What a nanobody needs to fit the glycerol-3-phosphate regulon repressor

The surface this nanobody covers lies on the glycerol-3-phosphate regulon repressor from Alphaproteobacteria. It takes in the end of a helix, neighboring strands and several loops, and mixes nonpolar side chains with charged ones. None of these binders has been made or tested, and all structures and binding effects are predictions.

Target sequence: MWSHERQQRIMDLLESNQKVSTKALSATLGVSRETIRRDLKDMEQKGVLLCVHGGAKPISSIIEPEATFAQRQEQFHDQKQAIGQLACDLIPHNSTCFIDAGTTTLAFARSLAARGNIRVITNSLEISQIINRGHNCDVLLLGGRPHSDVPATYGEMTLSEIDRFLADFAVISPTGLHQNRGATDYELHEAEVARAMMRRARACMMLCNSDKIGAESRVSICRLDEVDHLVTDTLPGGQDIILPRGTVHRANLENVTSPV

Starting nanobody: QVQLQESGGGLVQAGGSLRLSCAASGSDFEFFYPGWYRQAPGKQRELVAAITPNGRTNYANSVKGRFTISRDNAANTVYLQMNSLKPEDTAVYYCNVGSLLRGDGDQRYWGQGTQVTVSS

The two are predicted to dock like this:
């Protein structure tokens, strides 16, 4: 078992338990206690855990990690579809859109592809494939490096390519939207792409299901006065948000089905 | 920055029809999402009909089946066809447009209104 793989197993065990012992890790992973001690010291130096007598415990986190991309695709599917369709109905034919990588923007891309007549610049591999299949659709997939479980490109090359274009809209899916903290993402590389897209667009449209309203994450994308449009749903118990300058559009689940 | 001019109002007998027009000045009309609102004396202004840039429509329950909103992007104009008019449709009708594009100031624009009076 490679050291990196073993250290990942230690992190998984630590997330399931509040503390793990050197003895238990040695038994579970089939290596010597001294191998485990070296792993724990290395991981502590990297800042991912705290060594204690006889084992390790997690570093406290104020912010919960974001669910995986696959998990987010399954959550709130009807709401994301309704948000995506309303956003599609707002975006004029033959517009140019930056679209960042997210599950709500993925739903938007499906509606765009079904409609057709759009130009898209995206860092999402999946969105690029979906749009490319649409009638009279043009897509550019931004270069860069994969960085997470999201099938997308990130990094300095991605940012440099965004700067070369102008779009009518930047369509962004934040992790959280908070009255005082603004729009946020969990990862720095995600927030950087979203911010760069916004700087190169004539308007910013954020797609955010209502359970993310009032939530905040680790990295700022922008302040609320930089959000021109919010497209959200109408879930019961969702928090309200007031955009200083922009418009809130609420998707009705009845609009996704054929109303009588 | 955008100016709206409503027309087509007037006096009509119950059961009759009117067609309201709202002409918008400026460019980028394809980025507008227009609607028609109305306000009867002593009542709050209410949405009557709205249309997205791509032609999806939404209507107040009180006018469904009688009113039709449409748009002509080449003429920078939105229309409200009002059929089977009732005295309770009597109101000042306002055109309203929002722009999807960022501009200086308010992204929504209102017309001055056109009177519709339905007599029995």
């Amino acid at each position: 078992m490679w050291s990196h793989e073993r250290q990942q197993r230690i992190m998984d065990l630590l997330e399931s338990n509040q503390k793990v012992s050197t003895k238990a890790l040695s038994a579970t992973l089939g290596v010597s206690r001294e191998t485990i001690r070296r792993d724990l010291k290395d991981m502590e130096q990297k800042g991912v855990l705290l060594c204690v007598h006889g084992g390790a415990k997690p570093i406290s986190s104020i912010i919960e990690p974001e669910a995986t991309f696959a998990q987010r695709q399954e959550q709130f599917h009807d709401q994301k579809q309704a948000i995506g369709q309303l956003a599609c109905d707002l975006i004029p034919h033959n517009s140019t859109c930056f679209i960042d990588a997210g599950t709500t923007t993925l739903a938007f891309a499906r509606s765009l592809a079904a409609r057709g007549n759009i130009r898209v610049i995206t860092n999402s591999l999946e969105i690029s494939q979906i749009i490319n299949r649409g009638h009279n659709c043009d897509v550019l997939l931004l270069g860069g490096r994969p960085h997470s479980d999201v099938p997308a490109t990130y990094g300095e090359m991605t940012l440099s390519e965004i700067d070369r274009f102008l779009a009518d809209f930047a369509v962004i899916s934040p992790t959280g939207l908070h009255q005082n903290r603004g729009a946020t993402d969990y990862e720095l590389h995600e927030a950087e792409v979203a911010r760069a897209m916004m700087r190169r667009a004539r308007a910013c449209m954020m797609l955010c299901n209502s359970d993310k309203i009032g939530a905040e994450s680790r990295v700022s994308i922008c302040r609320l006065d930089e959000v021109d449009h919010l497209v959200t749903d109408t879930l019961p118990g969702g928090q309200d948000i007031i955009l200083p300058r922009g418009t809130v559009h609420r998707a009705n689940l009845e609009n996704v089905t054929s109303p009588v | 920055q955008v100016q709206l001019q409503e027309s087509g109002g007037g006096l009509v007998q119950a059961g009759g029809s009117l067609r309201l027009s709202c002409a918008a000045s400026g460019s980028d009309f394809e980025f507008f999402y227009p609607g028609w609102y109305r306000q009867a004396p002593g009542k709050q202004r209410e949405l009557v009909a709205a249309i997205t840039p791509n032609g999806r429509t939404n209507y107040a329950n009180s006018v469904k089946g009688r009113f039709t909103i449409s748009r002509d992007n080449a003429a920078n104009t939105v229309y409200l066809q009002m059929n089977s008019l009732k005295p309770e449709d009597t109101a000042v009708y306002y055109c309203n447009v929002g722009s999807l594009l960022r501009g200086d100031g308010d992204q929504r624009y209102w017309g001055q209104g056109t009177q519709v009076t339905v007599s029995s």

Numbering runs sequentially along each chain, not by an antibody scheme. Mutations are always in the binder, and each mutant is compared with the parent, the best design so far.

1. What does Glu30Leu/Leu100Phe do? The pair is computed to be strongly unfavorable. In the parent, Glu30 in CDR1 only grazes target Pro92, while Leu100 in CDR3 rests against target Leu90, Pro92, Phe169 and His229, with a backbone hydrogen bond to His229. The mutant has no reliable placement. A ring may crowd this site, though either mutation could be responsible.

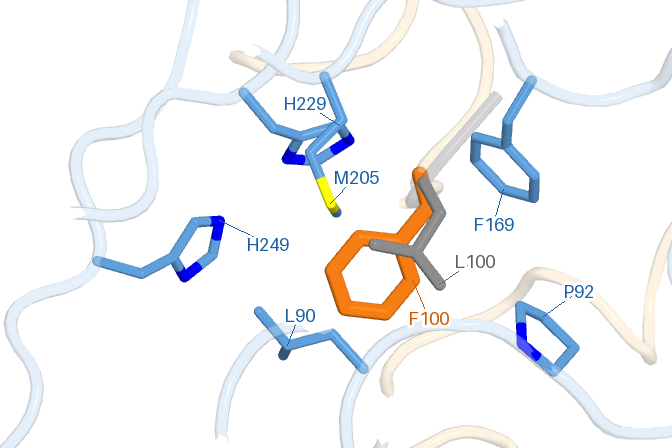
Leu100Phe near target Leu90, Pro92, Phe169 and His229, with the old side chain gray, the new one orange and target residues blue. Only one of the repeated predictions is pictured each time, with dashes for its possible hydrogen bonds; the text counts only contacts that most of the models share.

2. How does Pro53Arg/Leu101Ala fare? It is far inferior by the score. Pro53 in CDR2 normally lies against target Leu90 and Pro92, and Leu101 in CDR3 against target Arg202. The model cannot dock the mutant with confidence, perhaps because it puts a charge on a nonpolar patch, shortens a packing side chain, or both.

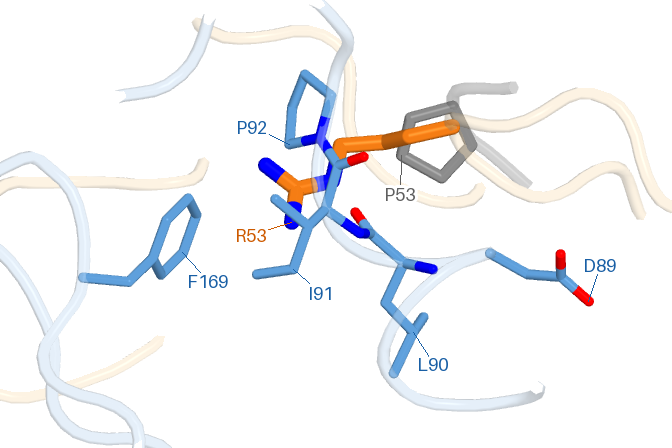
Pro53Arg overlaid on the parent's pose, near target Leu90 and Pro92.

3. And Leu101Pro? This mutant is much less likely to bind, by the model. Leucine leans on target Arg202, but with proline no dependable complex emerges. Proline's shorter reach and constrained backbone may both disturb CDR3.

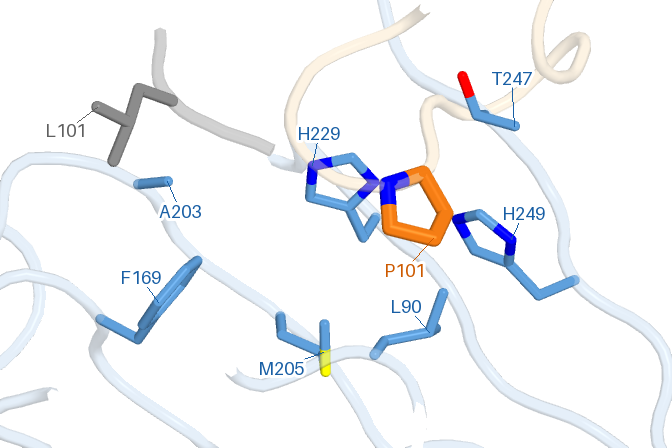
Leu101Pro overlaid on the parent's pose, near target Phe169, Ala203 and His229.

4. What happens with Leu100Tyr? The change is computed to be highly unfavorable. Leucine's fit among target Leu90, Pro92, Phe169 and His229 gives way to an uncertain pose. As with phenylalanine, a flat, bulky ring seems a poor substitute for the compact branched chain.

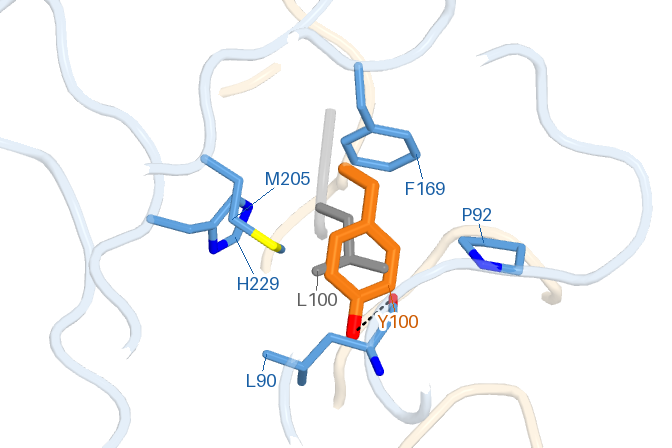
Leu100Tyr among target Leu90, Pro92, Phe169 and His229.

5. What comes of Phe31Ala? The mutant is inferior by the score. Phe31 in CDR1 covers target Pro92, Asp168 and Phe169, and the alanine version finds no convincing position. A methyl group probably cannot replace a ring against proline and aromatic surfaces.

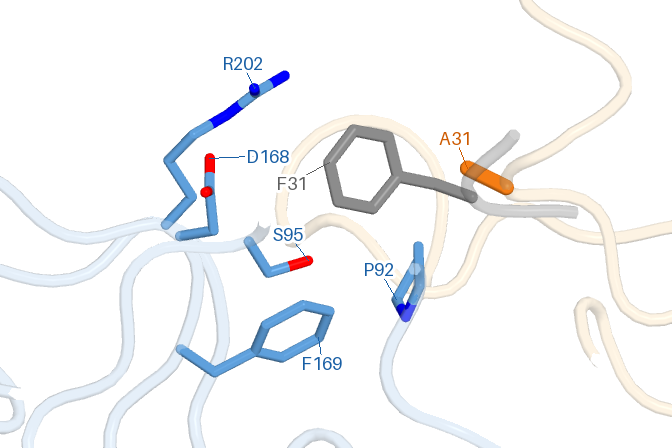
Phe31Ala beside target Pro92, Asp168 and Phe169.

6. How does Asp28Glu/Gln107Asn compare? By the model it is much more likely to bind, and it becomes the parent. Glu28 in CDR1 keeps the salt bridge that aspartate makes with target Arg202. Position 107 in CDR3 trades a faint contact with target Asp228 for one with Arg245, and binder Tyr33 gains a hydrogen bond to target Thr247. The longer acid may reach Arg202 more easily, but neither mutation can be credited alone.

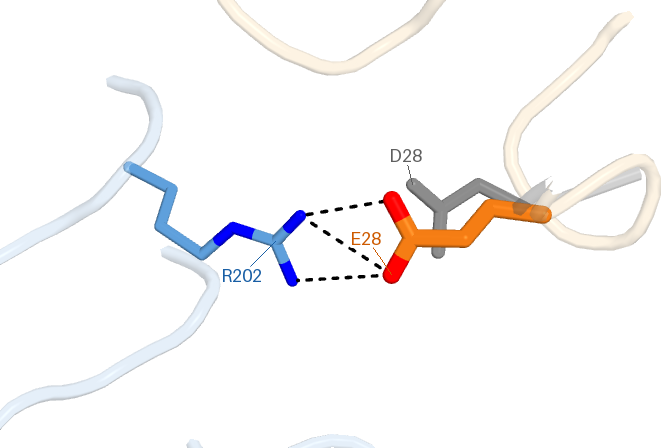
Asp28Glu with target Arg202.

7. What is the effect of Phe31Trp/Leu101Tyr? The combination is computed to be unfavorable. Trp31 keeps phenylalanine's partners and adds target Ser95. Tyr101 exchanges leucine's contact with target Phe169 for Asp168, and hydrogen-bonds to Arg202. Elsewhere, binder Tyr33 and Arg56 gain packing, but the Glu28 salt bridge, the Tyr33 hydrogen bond and Leu100's contact with target Leu90 disappear. The larger rings may displace their neighbors.

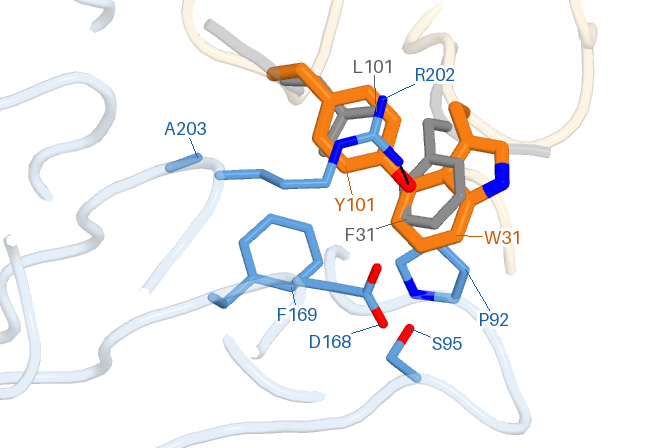
Phe31Trp/Leu101Tyr near target Pro92, Ser95, Asp168, Phe169 and Arg202.

8. Where does Ser99Arg leave the design? It is superior by the score and is carried forward. Like serine, the arginine in CDR3 only brushes target His229. However, binder Leu101 now reaches target Asp168 and Asn107 hydrogen-bonds to the backbone of target Arg245, while Asn54 stops packing against target Asp89. The benefit may come indirectly, from how the loop settles.

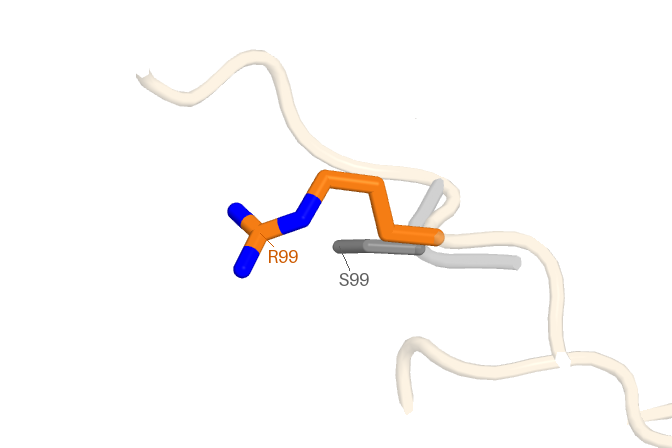
Ser99Arg on the binder, with no target residue close enough to draw.

9. What about Asn54Gly? The score is essentially unchanged, so the parent stays. Asn54 in CDR2 hydrogen-bonds to the backbone of target Cys88, Asp89, Ile91 and His93. Glycine offers only a backbone-to-backbone bond with Asp89, and binder Leu101 loses target Asp168. The contacts do not explain why this costs so little.

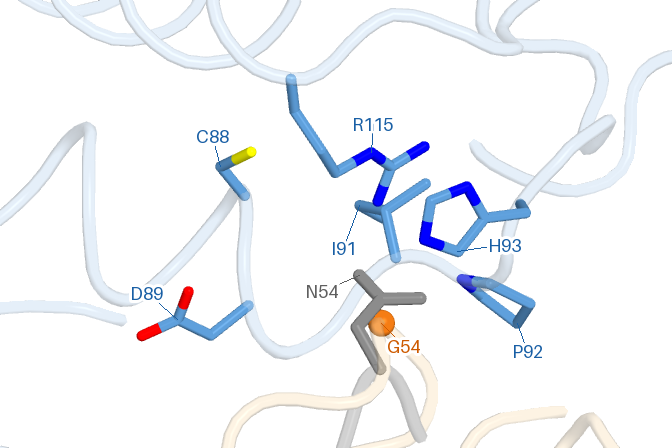
Asn54Gly beside target Cys88, Asp89, Ile91 and His93.

10. How does Phe31His perform? Binding is far less likely, by the model. Histidine makes no lasting contact where phenylalanine covers target Pro92, Asp168 and Phe169. Binder Tyr33 picks up target His229, but Glu28 loses its salt bridge. A smaller, more polar ring appears insufficient here.

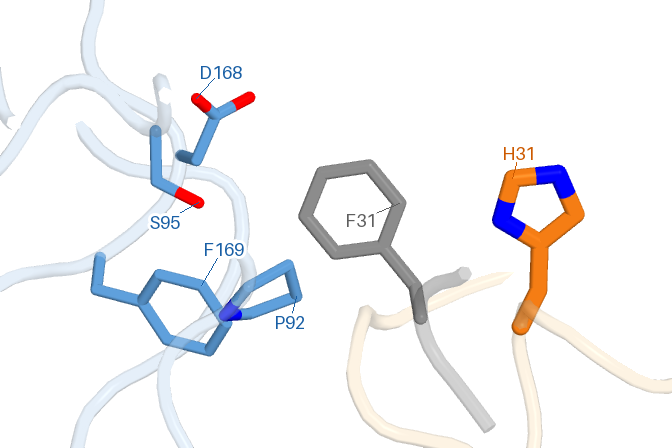
Phe31His near target Pro92, Asp168 and Phe169.

11. What follows from Gly103Thr? It is computed to be about neutral and is not kept. Glycine in CDR3 skims target Arg245, whereas Thr103 bonds to it through the backbone. Binder Leu101 meanwhile loses target Asp168, so gain and loss may cancel.

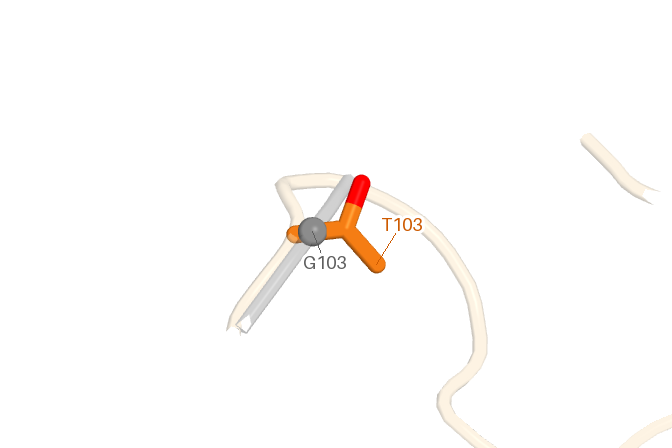
Gly103Thr on the binder, with no target residue in drawing range.

12. What does Gly98Leu bring? The mutation is computed to be favorable, and this mutant is the new parent. Glycine in CDR3 has no stable partner, while leucine packs against target Thr247 on a strand. Binder Tyr33 gains target Leu90, although Leu100 lets go of Leu90 and Pro92, and Asn107 loses its hydrogen bond. Covering the strand with a nonpolar chain plausibly outweighs these losses.

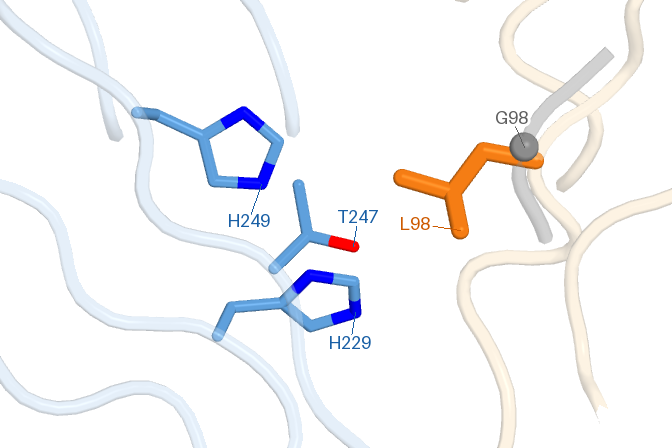
Gly98Leu facing target His229, Thr247 and His249.

13. How does Leu100Met/Arg102Lys turn out? By the score it is greatly inferior. The parent's Leu100 sits on target Phe169 and His229. Its Arg102, also in CDR3, makes a backbone-to-backbone bond with target Arg202 and a salt bridge with Asp228, despite the like charge of target Arg245 nearby. The mutant's pose is unreliable. Methionine lacks leucine's branch and lysine lacks arginine's broad charged tip, so shape may matter at either position.

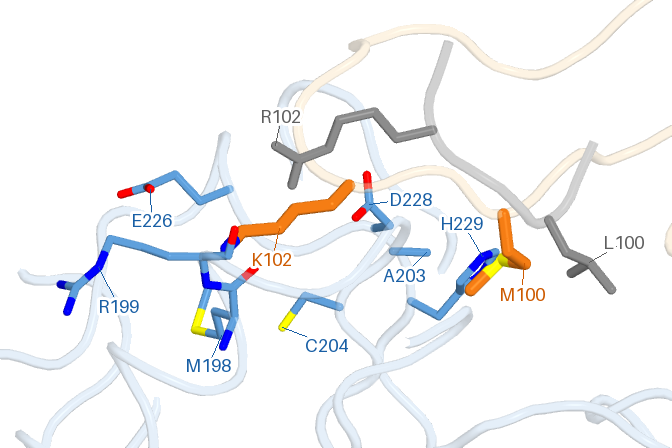
Leu100Met/Arg102Lys overlaid on the parent's pose, near target Ala203, Asp228 and His229.

14. And Phe31Gln? The model makes this mutant much less likely to bind. Glutamine keeps no steady hold on phenylalanine's partners, target Pro92, Asp168 and Phe169, and the nanobody shifts position. Together with alanine and histidine, this suggests a need for a sizable nonpolar ring.

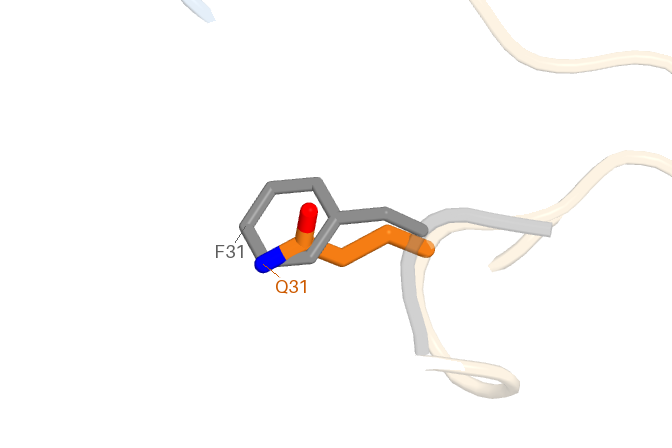
Phe31Gln with the parent overlaid on the mutant's pose and no target residue near enough to draw.

15. What does Gly105Pro change? The mutant is about as likely to bind as the parent, by the model, and is set aside. Either residue at this CDR3 position only grazes target Arg245. Binder Gly103 gains a backbone hydrogen bond to Arg245, apparently of little value.

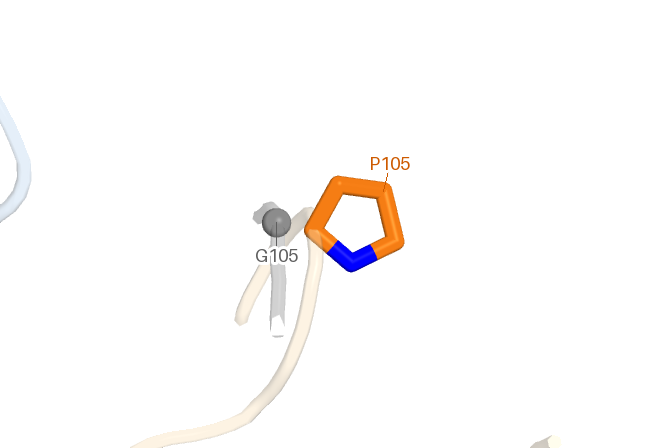
Gly105Pro on the binder, with no target residue drawn.

16. What results from Tyr59Leu? The two designs are roughly level by the score, and the parent remains. Neither side chain at this CDR2 position touches the target consistently, which probably explains the indifference.

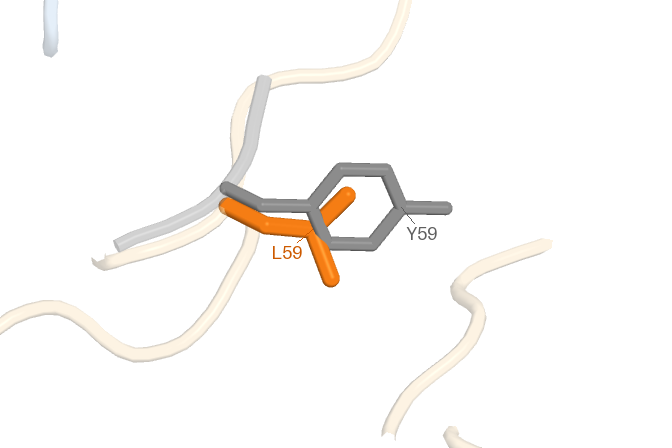
Tyr59Leu on the binder, with no target residue close enough to show.

17. How does Asn58Val/Leu101His fare? The pair is computed to be very unfavorable. Asn58 in CDR2 has only glancing contact with target Glu254 and Asn255, whereas Leu101 nestles against target Asp168, Phe169 and Arg202. The mutant cannot be placed with confidence. Losing that leucine seems the likelier cause, although the mutations are not tested separately.

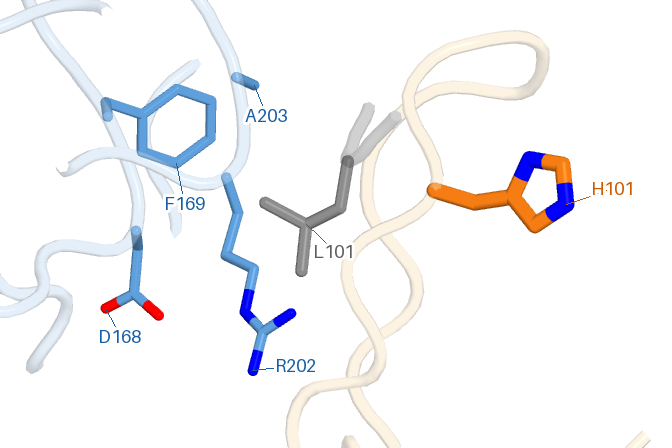
Leu101His near target Asp168, Phe169 and Arg202.

The best design overall is mutant 12, carrying Asp28Glu/Gly98Leu/Ser99Arg/Gln107Asn. It is far superior to the starting nanobody by the score, and its interface is predicted with confidence.

Final nanobody: QVQLQESGGGLVQAGGSLRLSCAASGSEFEFFYPGWYRQAPGKQRELVAAITPNGRTNYANSVKGRFTISRDNAANTVYLQMNSLKPEDTAVYYCNVLRLLRGDGDNRYWGQGTQVTVSS

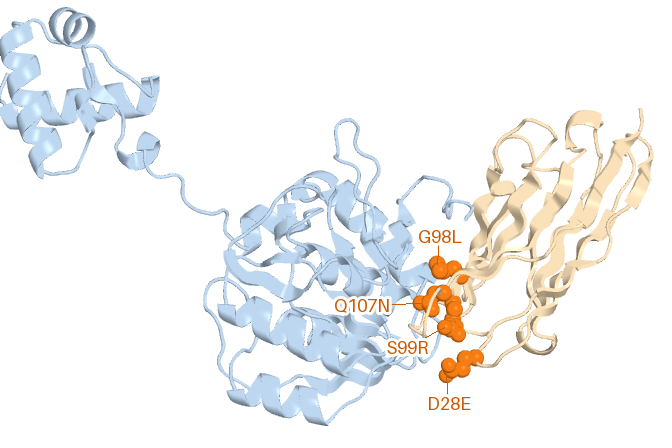
The final complex, with the target pale blue, the binder pale orange and side chains that differ from the start as orange spheres.

On this target, the predictions favor nonpolar packing around target Phe169, with phenylalanine at binder position 31 and leucines at 100 and 101. They also favor leucine at 98 against target Thr247 and, probably indirectly, arginine at 99. Binder Pro53 and Tyr33 complete the cover over target Leu90.

Around this core, the favored design pairs opposite charges: binder Glu28 with target Arg202, binder Arg102 with target Asp228, and binder Arg56 with target Asp89. Glu28 is supported only in combination with Asn107. Binder Thr52 and Asn54 hydrogen-bond to the target backbone around Asp89, although glycine serves about as well at 54. Positions 59, 103 and 105 tolerate the substitutions tried.

The predictions argue against small or polar residues at 31, tyrosine at 100 and proline at 101. Every other replacement of those two leucines also fares poorly, though always alongside a second mutation. An extra hydrogen bond at the rim is not expected to help much on its own, and seems a poor trade for disturbing the core.